The surface this nanobody covers is a largely hydrophobic patch on a carrier domain-containing protein from Paenibacillus, formed by helical segments and a neighbouring loop of aromatic and acidic residues.

Target sequence: MYDKIVDILCAIKEDQPELRQSLSPATDLNNDIGLDSLQMIQFMLKVEDQLNVAIDYDQFDYEHLESIETFISFLKSCQSQAQPLYEDVKQ

Starting nanobody, numbered sequentially along the chain rather than by an antibody scheme: EVQLVESGGGLVQPGGSLRLSCAASGFIMLFFTMSWVRQAPGKGLEWIGRIDALGETSYNPSLESLVTISRDNSKNTLYLQMNSLRAEDTATYYCARDKSPFSSGGIDALAYWGQGTTVTVSS

Predicted starting complex, target first:
Amino acid sequence: MYDKIVDILCAIKEDQPELRQSLSPATDLNNDIGLDSLQMIQFMLKVEDQLNVAIDYDQFDYEHLESIETFISFLKSCQSQAQPLYEDVKQ
Amino acid sequence: EVQLVESGGGLVQPGGSLRLSCAASGFIMLFFTMSWVRQAPGKGLEWIGRIDALGETSYNPSLESLVTISRDNSKNTLYLQMNSLRAEDTATYYCARDKSPFSSGGIDALAYWGQGTTVTVSS
């Protein structure tokens, strides 16, 4: 999961070719990388698509962006609690 | 917990201006369409306008020249600027969030509402 997140960040921040070498699980997604509003939207959409996760935006808050490690933990909680599209037929 | 808290209401003279704020907590406002809605005393809800995740605004045509919606994503805060206020603009003003991220439904899609802030336009 970490390597895919790094790939997505590097694809969005094309103007920073050295970014991959500076990233770590402790990297703060808000303060260390500096995604603007459009880049943050692109990041979240690419994460959902490439990691096959339905992000629970009702539970998603700025604390989950404080590190890549914290963000991964949040994504894992979304995978374990994800409601399949067919959940409404479950009895 | 999703919370919306409006502020900035009060008494204003006709022809005056007022800026309302809506502080959001428990979610990241960037990903949602946000709306302003008002309710005059004894009247139904009147949609004012919205701002979507891309920052594009849409307004009630009857109010378009009088209002401006903006937001500051870094403060997780929505704004309503109102100008040239009239007695008929006296109402409780609500901010509201769309049910789903990245989508813009009508008033029927607004799932989370603040408590409202009251604006009184009187001399």

Every structure and outcome here is a computed view of the interface, not a laboratory measurement.

The starting design is the first template, meaning the best design so far, from which each mutant is made. Its CDR1 lays I28, L30, F31 and F32 across the patch. From CDR3, P101 and F102 meet target Y57 and R97 pairs with target D58, while framework N73 makes a backbone hydrogen bond to target Y62.

The first mutant is I28R with R97H, and its predicted binding is far weaker than the template's. In the template, binder I28 rests against target F60, D61 and Y62. The mutant cannot be placed reliably, so the explanation is an inference: arginine brings charge to a partly aromatic surface, while the shorter, mostly neutral histidine is unlikely to keep the salt bridge to target D58.

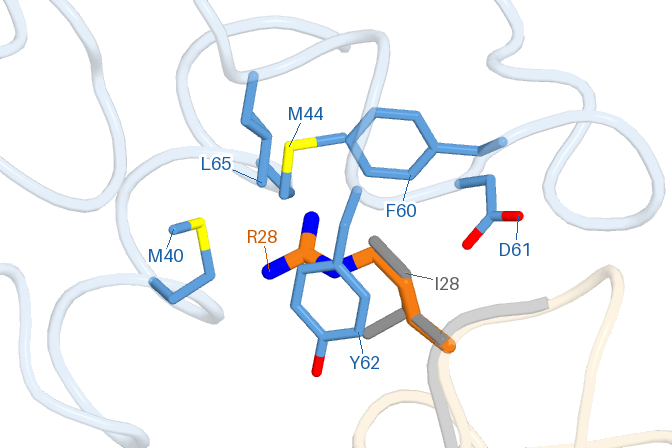
I28R laid onto the template's pose near target F60, D61 and Y62, with the old side chain gray, the new one orange and target residues blue. Dashes in these pictures mark polar contacts in a single prediction; the text counts only contacts that most of the models share.

The F31W, R97Y mutant is one to drop, expected to bind much worse. Binder F31 normally sits among target M40, I41, M44, Y57 and F60, and no dependable arrangement emerges after the change. Tryptophan may be too large for that hollow, and tyrosine lacks the charge to pair with target D58.

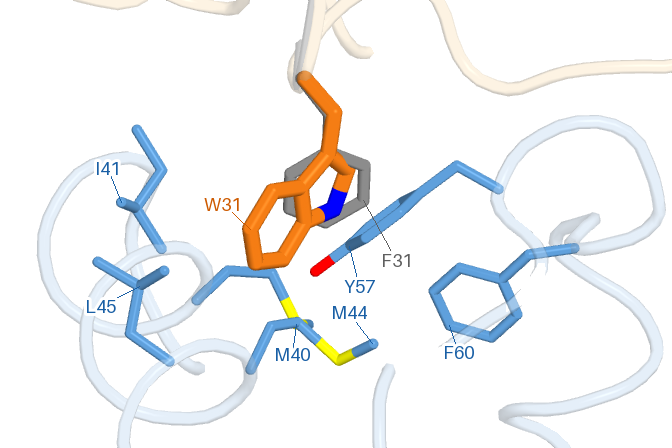
F31W overlaid on the template's pose, among target M40, I41, M44, Y57 and F60.

Versus the template, L30V with F31V and Y112K is predicted to bind worse. Binder L30 covers target S37, M40 and I41, while binder Y112 only grazes target D58. The new contacts are uncertain, but short, branched valines at 30 and 31 would probably leave the helix face poorly covered.

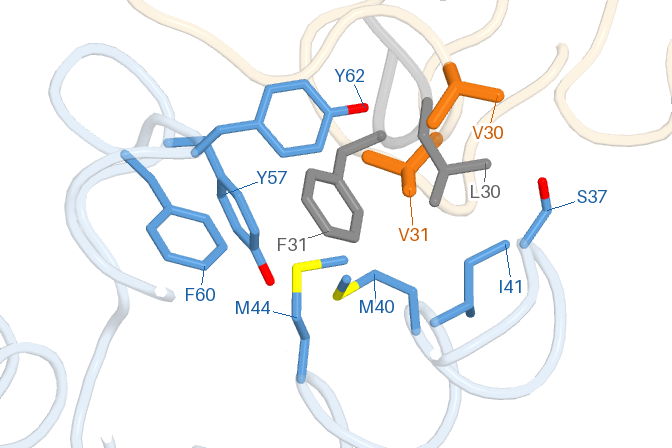
L30V and F31V beside target S37, M40, I41, M44 and Y57.

Next comes F32W with A53W and P101I, whose computed binding is on par with the template's. Binder W32 keeps target Y57 and adds D58, W53 turns a glancing contact with target I41 into real packing, and I101 meets target Y57 as the proline does. The extra contact brings no evident gain, and the template stays.

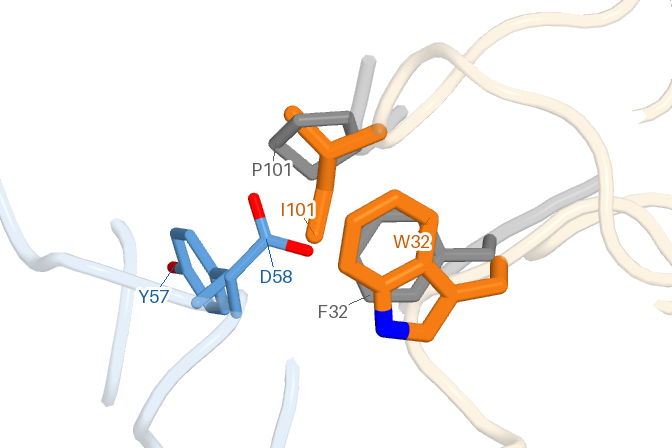
F32W and P101I with target Y57 and D58.

The S58A, K99S mutant gives no predicted gain and no loss. Neither binder position, one in CDR2 and one in CDR3, holds a lasting contact with the target before or after, which fits the result. Neither mutation is kept.

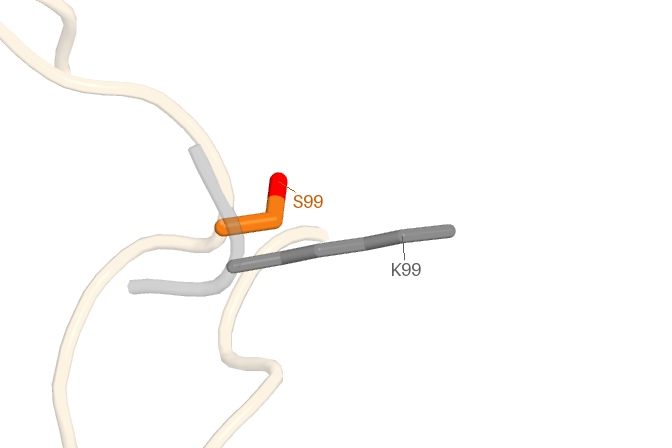
K99S, with no target residue near enough to draw.

Against the template, I28E with F31V is modelled as binding far worse. Its position on the target is unresolved. Glutamate would put a negative charge near target D61 in place of a nonpolar contact, and valine would withdraw the ring lying between target M44 and F60.

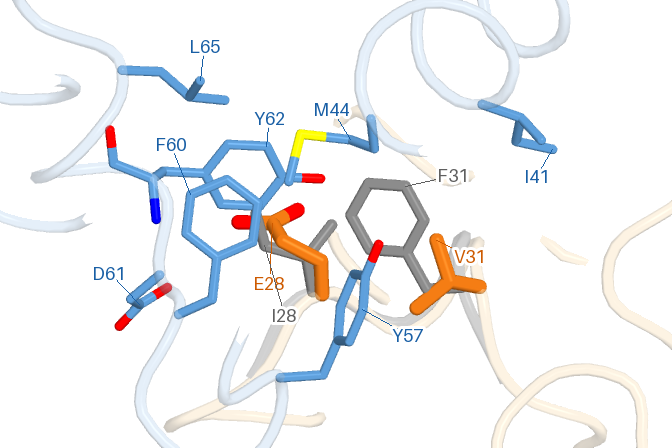
I28E and F31V set onto the template's pose near target M44, Y57, F60, D61 and Y62.

For F31V with R97G, expected binding is far weaker than the template's. No convincing complex forms in the prediction. Both side chains shrink, plausibly costing the hydrophobic fit around target M44 and the salt bridge to target D58 at once.

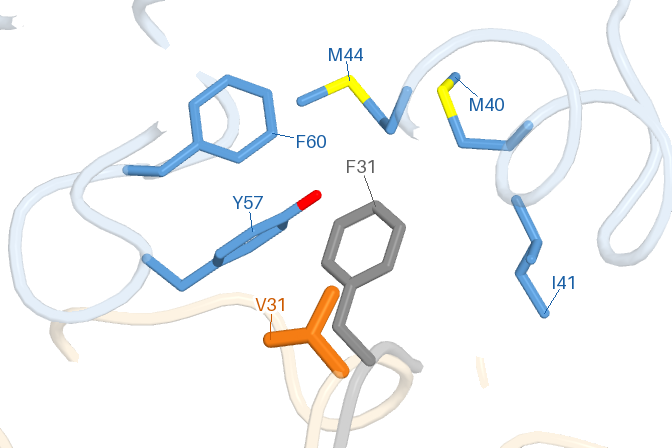
F31V overlaid on the template's pose, with target M40, I41, M44, Y57 and F60.

The F32V, R97Q, P101Y mutant is set aside, with weaker predicted binding. In the template, binder F32 and P101 both lean on target Y57; where their replacements lie is unclear. Reshaping both may spoil that fit, and glutamine, though able to hydrogen bond, offers target D58 no countercharge.

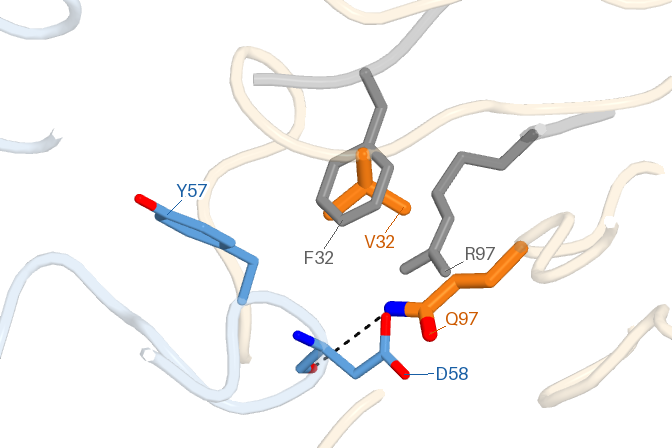
F32V and R97Q next to target Y57 and D58.

Compared with the template, G26R with I28W and L30V is computed to bind much worse. Binder G26 only skims target D58, F60 and D61, whereas I28 and L30 are well packed. With no trustworthy pose to inspect, I suspect crowding by tryptophan near target Y62, or valine falling short of the helix.

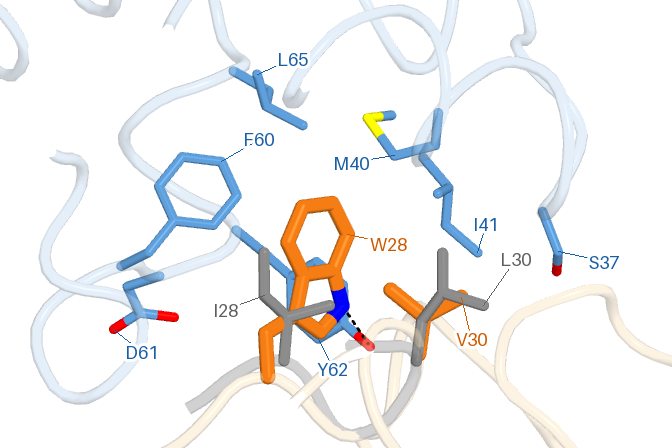
I28W and L30V with target S37, M40, I41, F60 and Y62.

Here the mutant is R97P with F102V, and its modelled binding is weaker than the template's. Binder F102 spans target I41, L45 and Y57, a reach valine probably lacks. Proline removes the charge facing target D58 and may distort the base of CDR3, though the mutant's placement is too uncertain to say which matters.

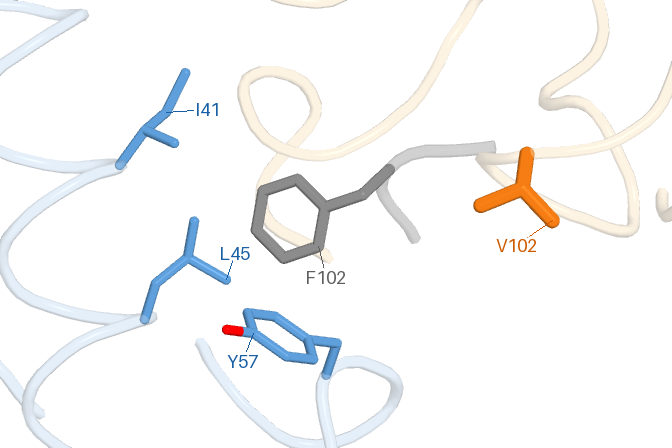
F102V laid onto the template's pose beside target I41, L45 and Y57.

The F27L, F31W mutant is a discard, predicted to bind far worse. Binder F27 merely brushes target Y57, F60 and D61, and the mutant has no settled pose. Tryptophan at 31 now fares badly with R97 intact, which supports a size limit there, although F27L could also disturb the shape of CDR1.

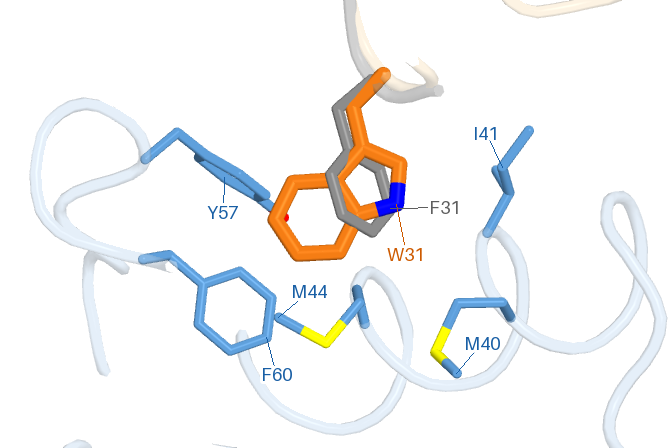
F31W on the template's pose, surrounded by target M40, I41, M44, Y57 and F60.

Versus the template, I28K with F32H is expected to bind far worse. Polar groups replace the nonpolar ones lying against target F60, Y62 and Y57, and the new contacts cannot be read. Either charge at binder position 28 has now accompanied a large loss, suggesting that packing matters more there than pairing with target D61.

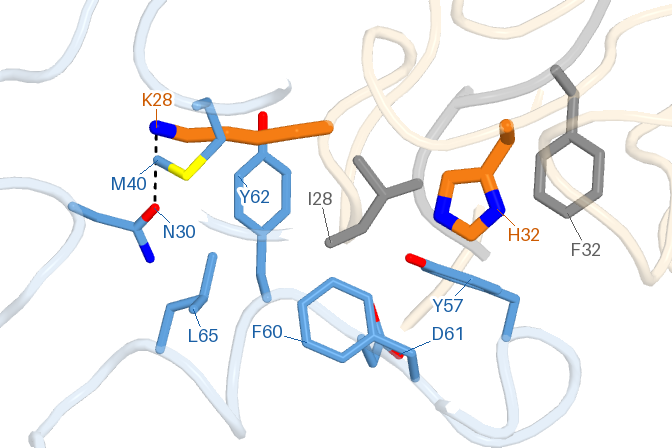
I28K and F32H near target Y57, F60, D61 and Y62.

With G26R and L54F, predicted binding is stronger than the template's. Binder L54 hardly reaches target I41, but F54 packs against it. R26, like the glycine, only skirts target D58, F60 and D61. Better cover of the hydrophobic helix is the visible explanation, although arginine may add longer-range attraction to the aspartates. Both mutations enter the template.

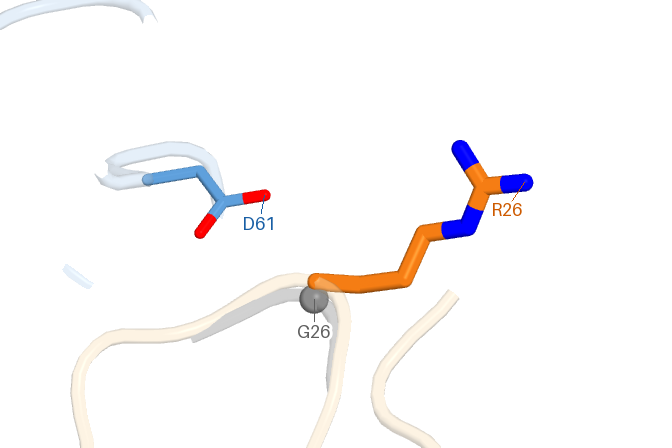
G26R with target D61.

The I28T, L30V, F54L mutant is dropped, its computed binding much weaker. It gives up the ring just placed on target I41 and trims the side chains facing target F60 and M40. No reliable pose remains, plausibly because hydrophobic contact thins in several places together.

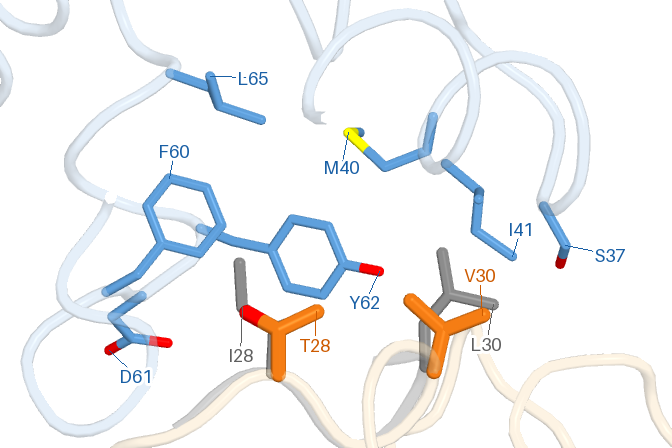
I28T and L30V beside target S37, M40, I41, F60 and Y62.

Relative to the template, F27M with L30Y is predicted to bind better. Binder Y30 retains leucine's contacts with target S37, M40 and I41 and extends to Y62. M27 stays peripheral, adding a light touch on target Y62 to those on F60 and D61, and binder F54 now also meets target L38. The gain may come from broader coverage, and both mutations are carried forward.

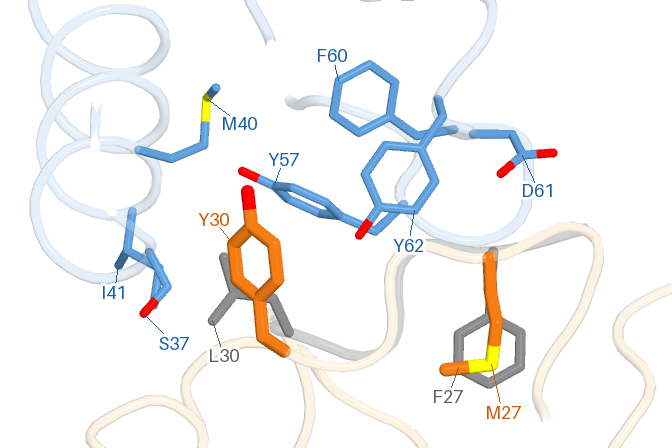
F27M and L30Y among target S37, M40, I41, F60, D61 and Y62.

The next mutant is F31M with F102G, and its expected binding is far below the template's. It removes two rings that both contact target I41 and Y57, and cannot be docked with confidence. Flexible methionine may fill the hollow less well, while glycine leaves nothing to cover target L45.

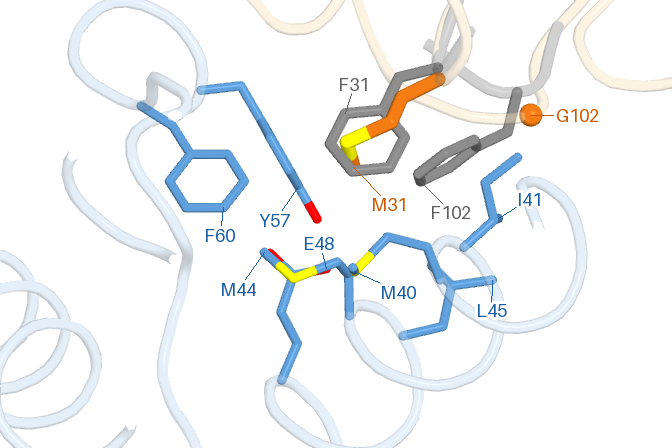
F31M and F102G with target I41, M44, L45, Y57 and F60.

The M27W, F102R mutant is one to leave behind, modelled as binding far worse. Its geometry is undetermined, but arginine would bring a charge to target I41 and L45, where phenylalanine supplies a nonpolar face. Tryptophan may also be awkward where binder M27 lightly meets target F60, D61 and Y62.

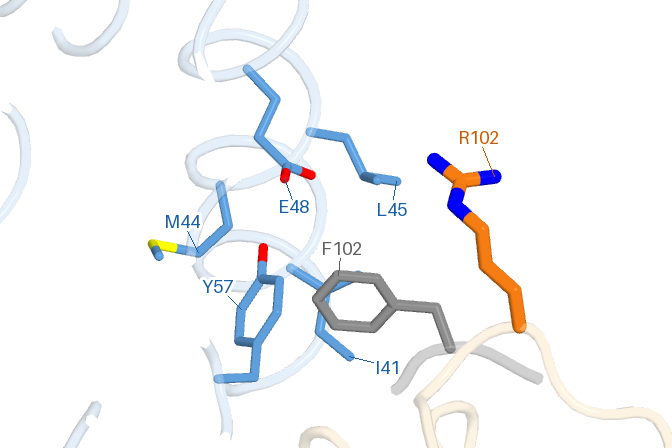
F102R overlaid on the template's pose near target I41, M44, L45, E48 and Y57.

Against the template, Y30L with F32V and Y112W is predicted to bind much worse. Returning to leucine presumably forfeits the reach to target Y62, yet earlier templates accommodate it. Binder F32 and Y112 by now only graze target Y57 and D58, respectively, and the mutant has no clear pose, so the contacts do not explain so large a loss.

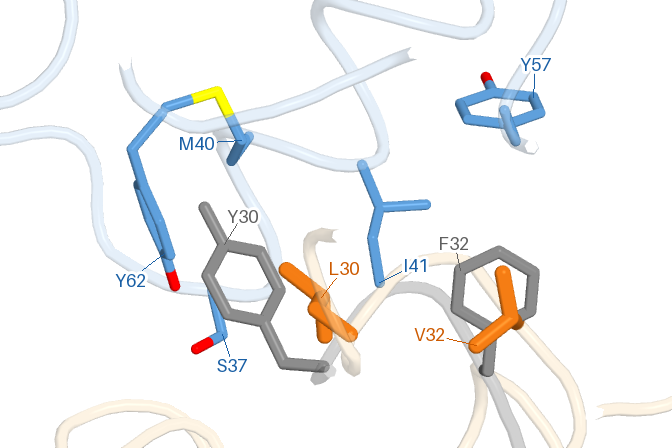
Y30L and F32V with target S37, M40, I41, Y57 and Y62.

For S103T with I107M and A111G, computed binding is stronger than the template's. None of these CDR3 positions touches the target steadily, before or after, so direct contacts offer no explanation. An effect on the loop's shape is possible. All three mutations are kept.

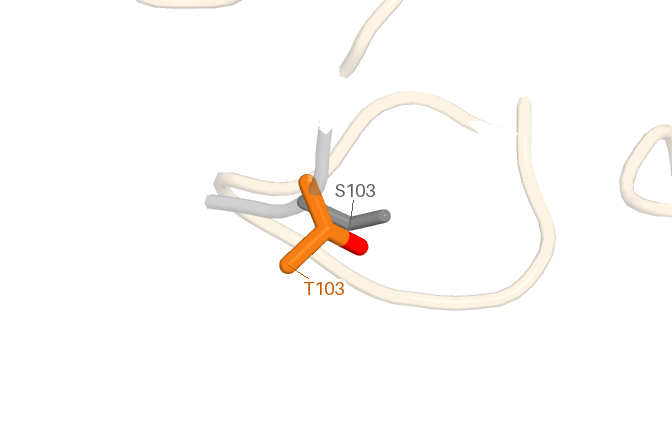
S103T, with no target residue close enough to show.

That mutant is the best design overall, predicted to bind far better than the start. It carries G26R, F27M, L30Y, L54F, S103T, I107M and A111G.

Final sequence: EVQLVESGGGLVQPGGSLRLSCAASRMIMYFFTMSWVRQAPGKGLEWIGRIDAFGETSYNPSLESLVTISRDNSKNTLYLQMNSLRAEDTATYYCARDKSPFTSGGMDALGYWGQGTTVTVSS

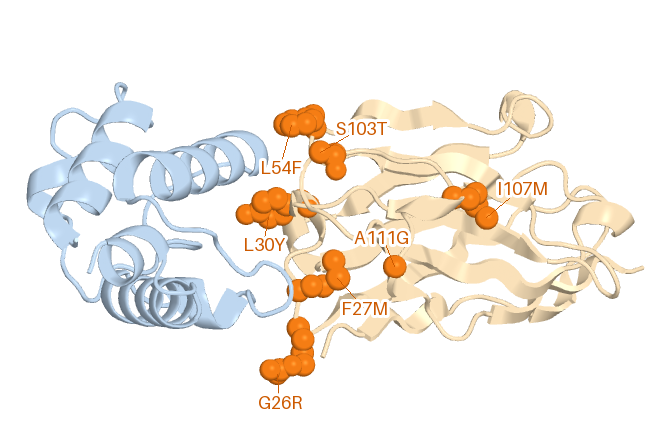
The final complex, with the target pale blue, the binder pale orange and side chains that differ from the start as orange spheres.

What the predictions favor against this target is broad hydrophobic, mostly aromatic cover of the helix face. In the final binder, F31 sits among target M40, I41, M44, Y57 and F60, and F102 covers target I41, L45 and Y57. Binder Y30 lies on target S37 and M40, F54 on target L38 and I41, and the medium-sized, nonpolar I28 on target F60, D61 and Y62. Binder P101 and N76 add packing on target Y57 and Y62, respectively.

At the acidic loop, the predictions favor polar partners: binder R97 forms a salt bridge and Y112 a hydrogen bond with target D58, while binder M27 and N73 make backbone hydrogen bonds to target D61 and Y62.

The changes to avoid appear to be charge, polarity or great bulk at binder position 28, valine at 30, a small or polar residue at 32, and replacement of F31, R97 or F102. Since mutations always come in combination here, each of these preferences is inferred from a pattern. The predicted gains all leave I28, F31, R97 and F102 intact and alter the positions around them.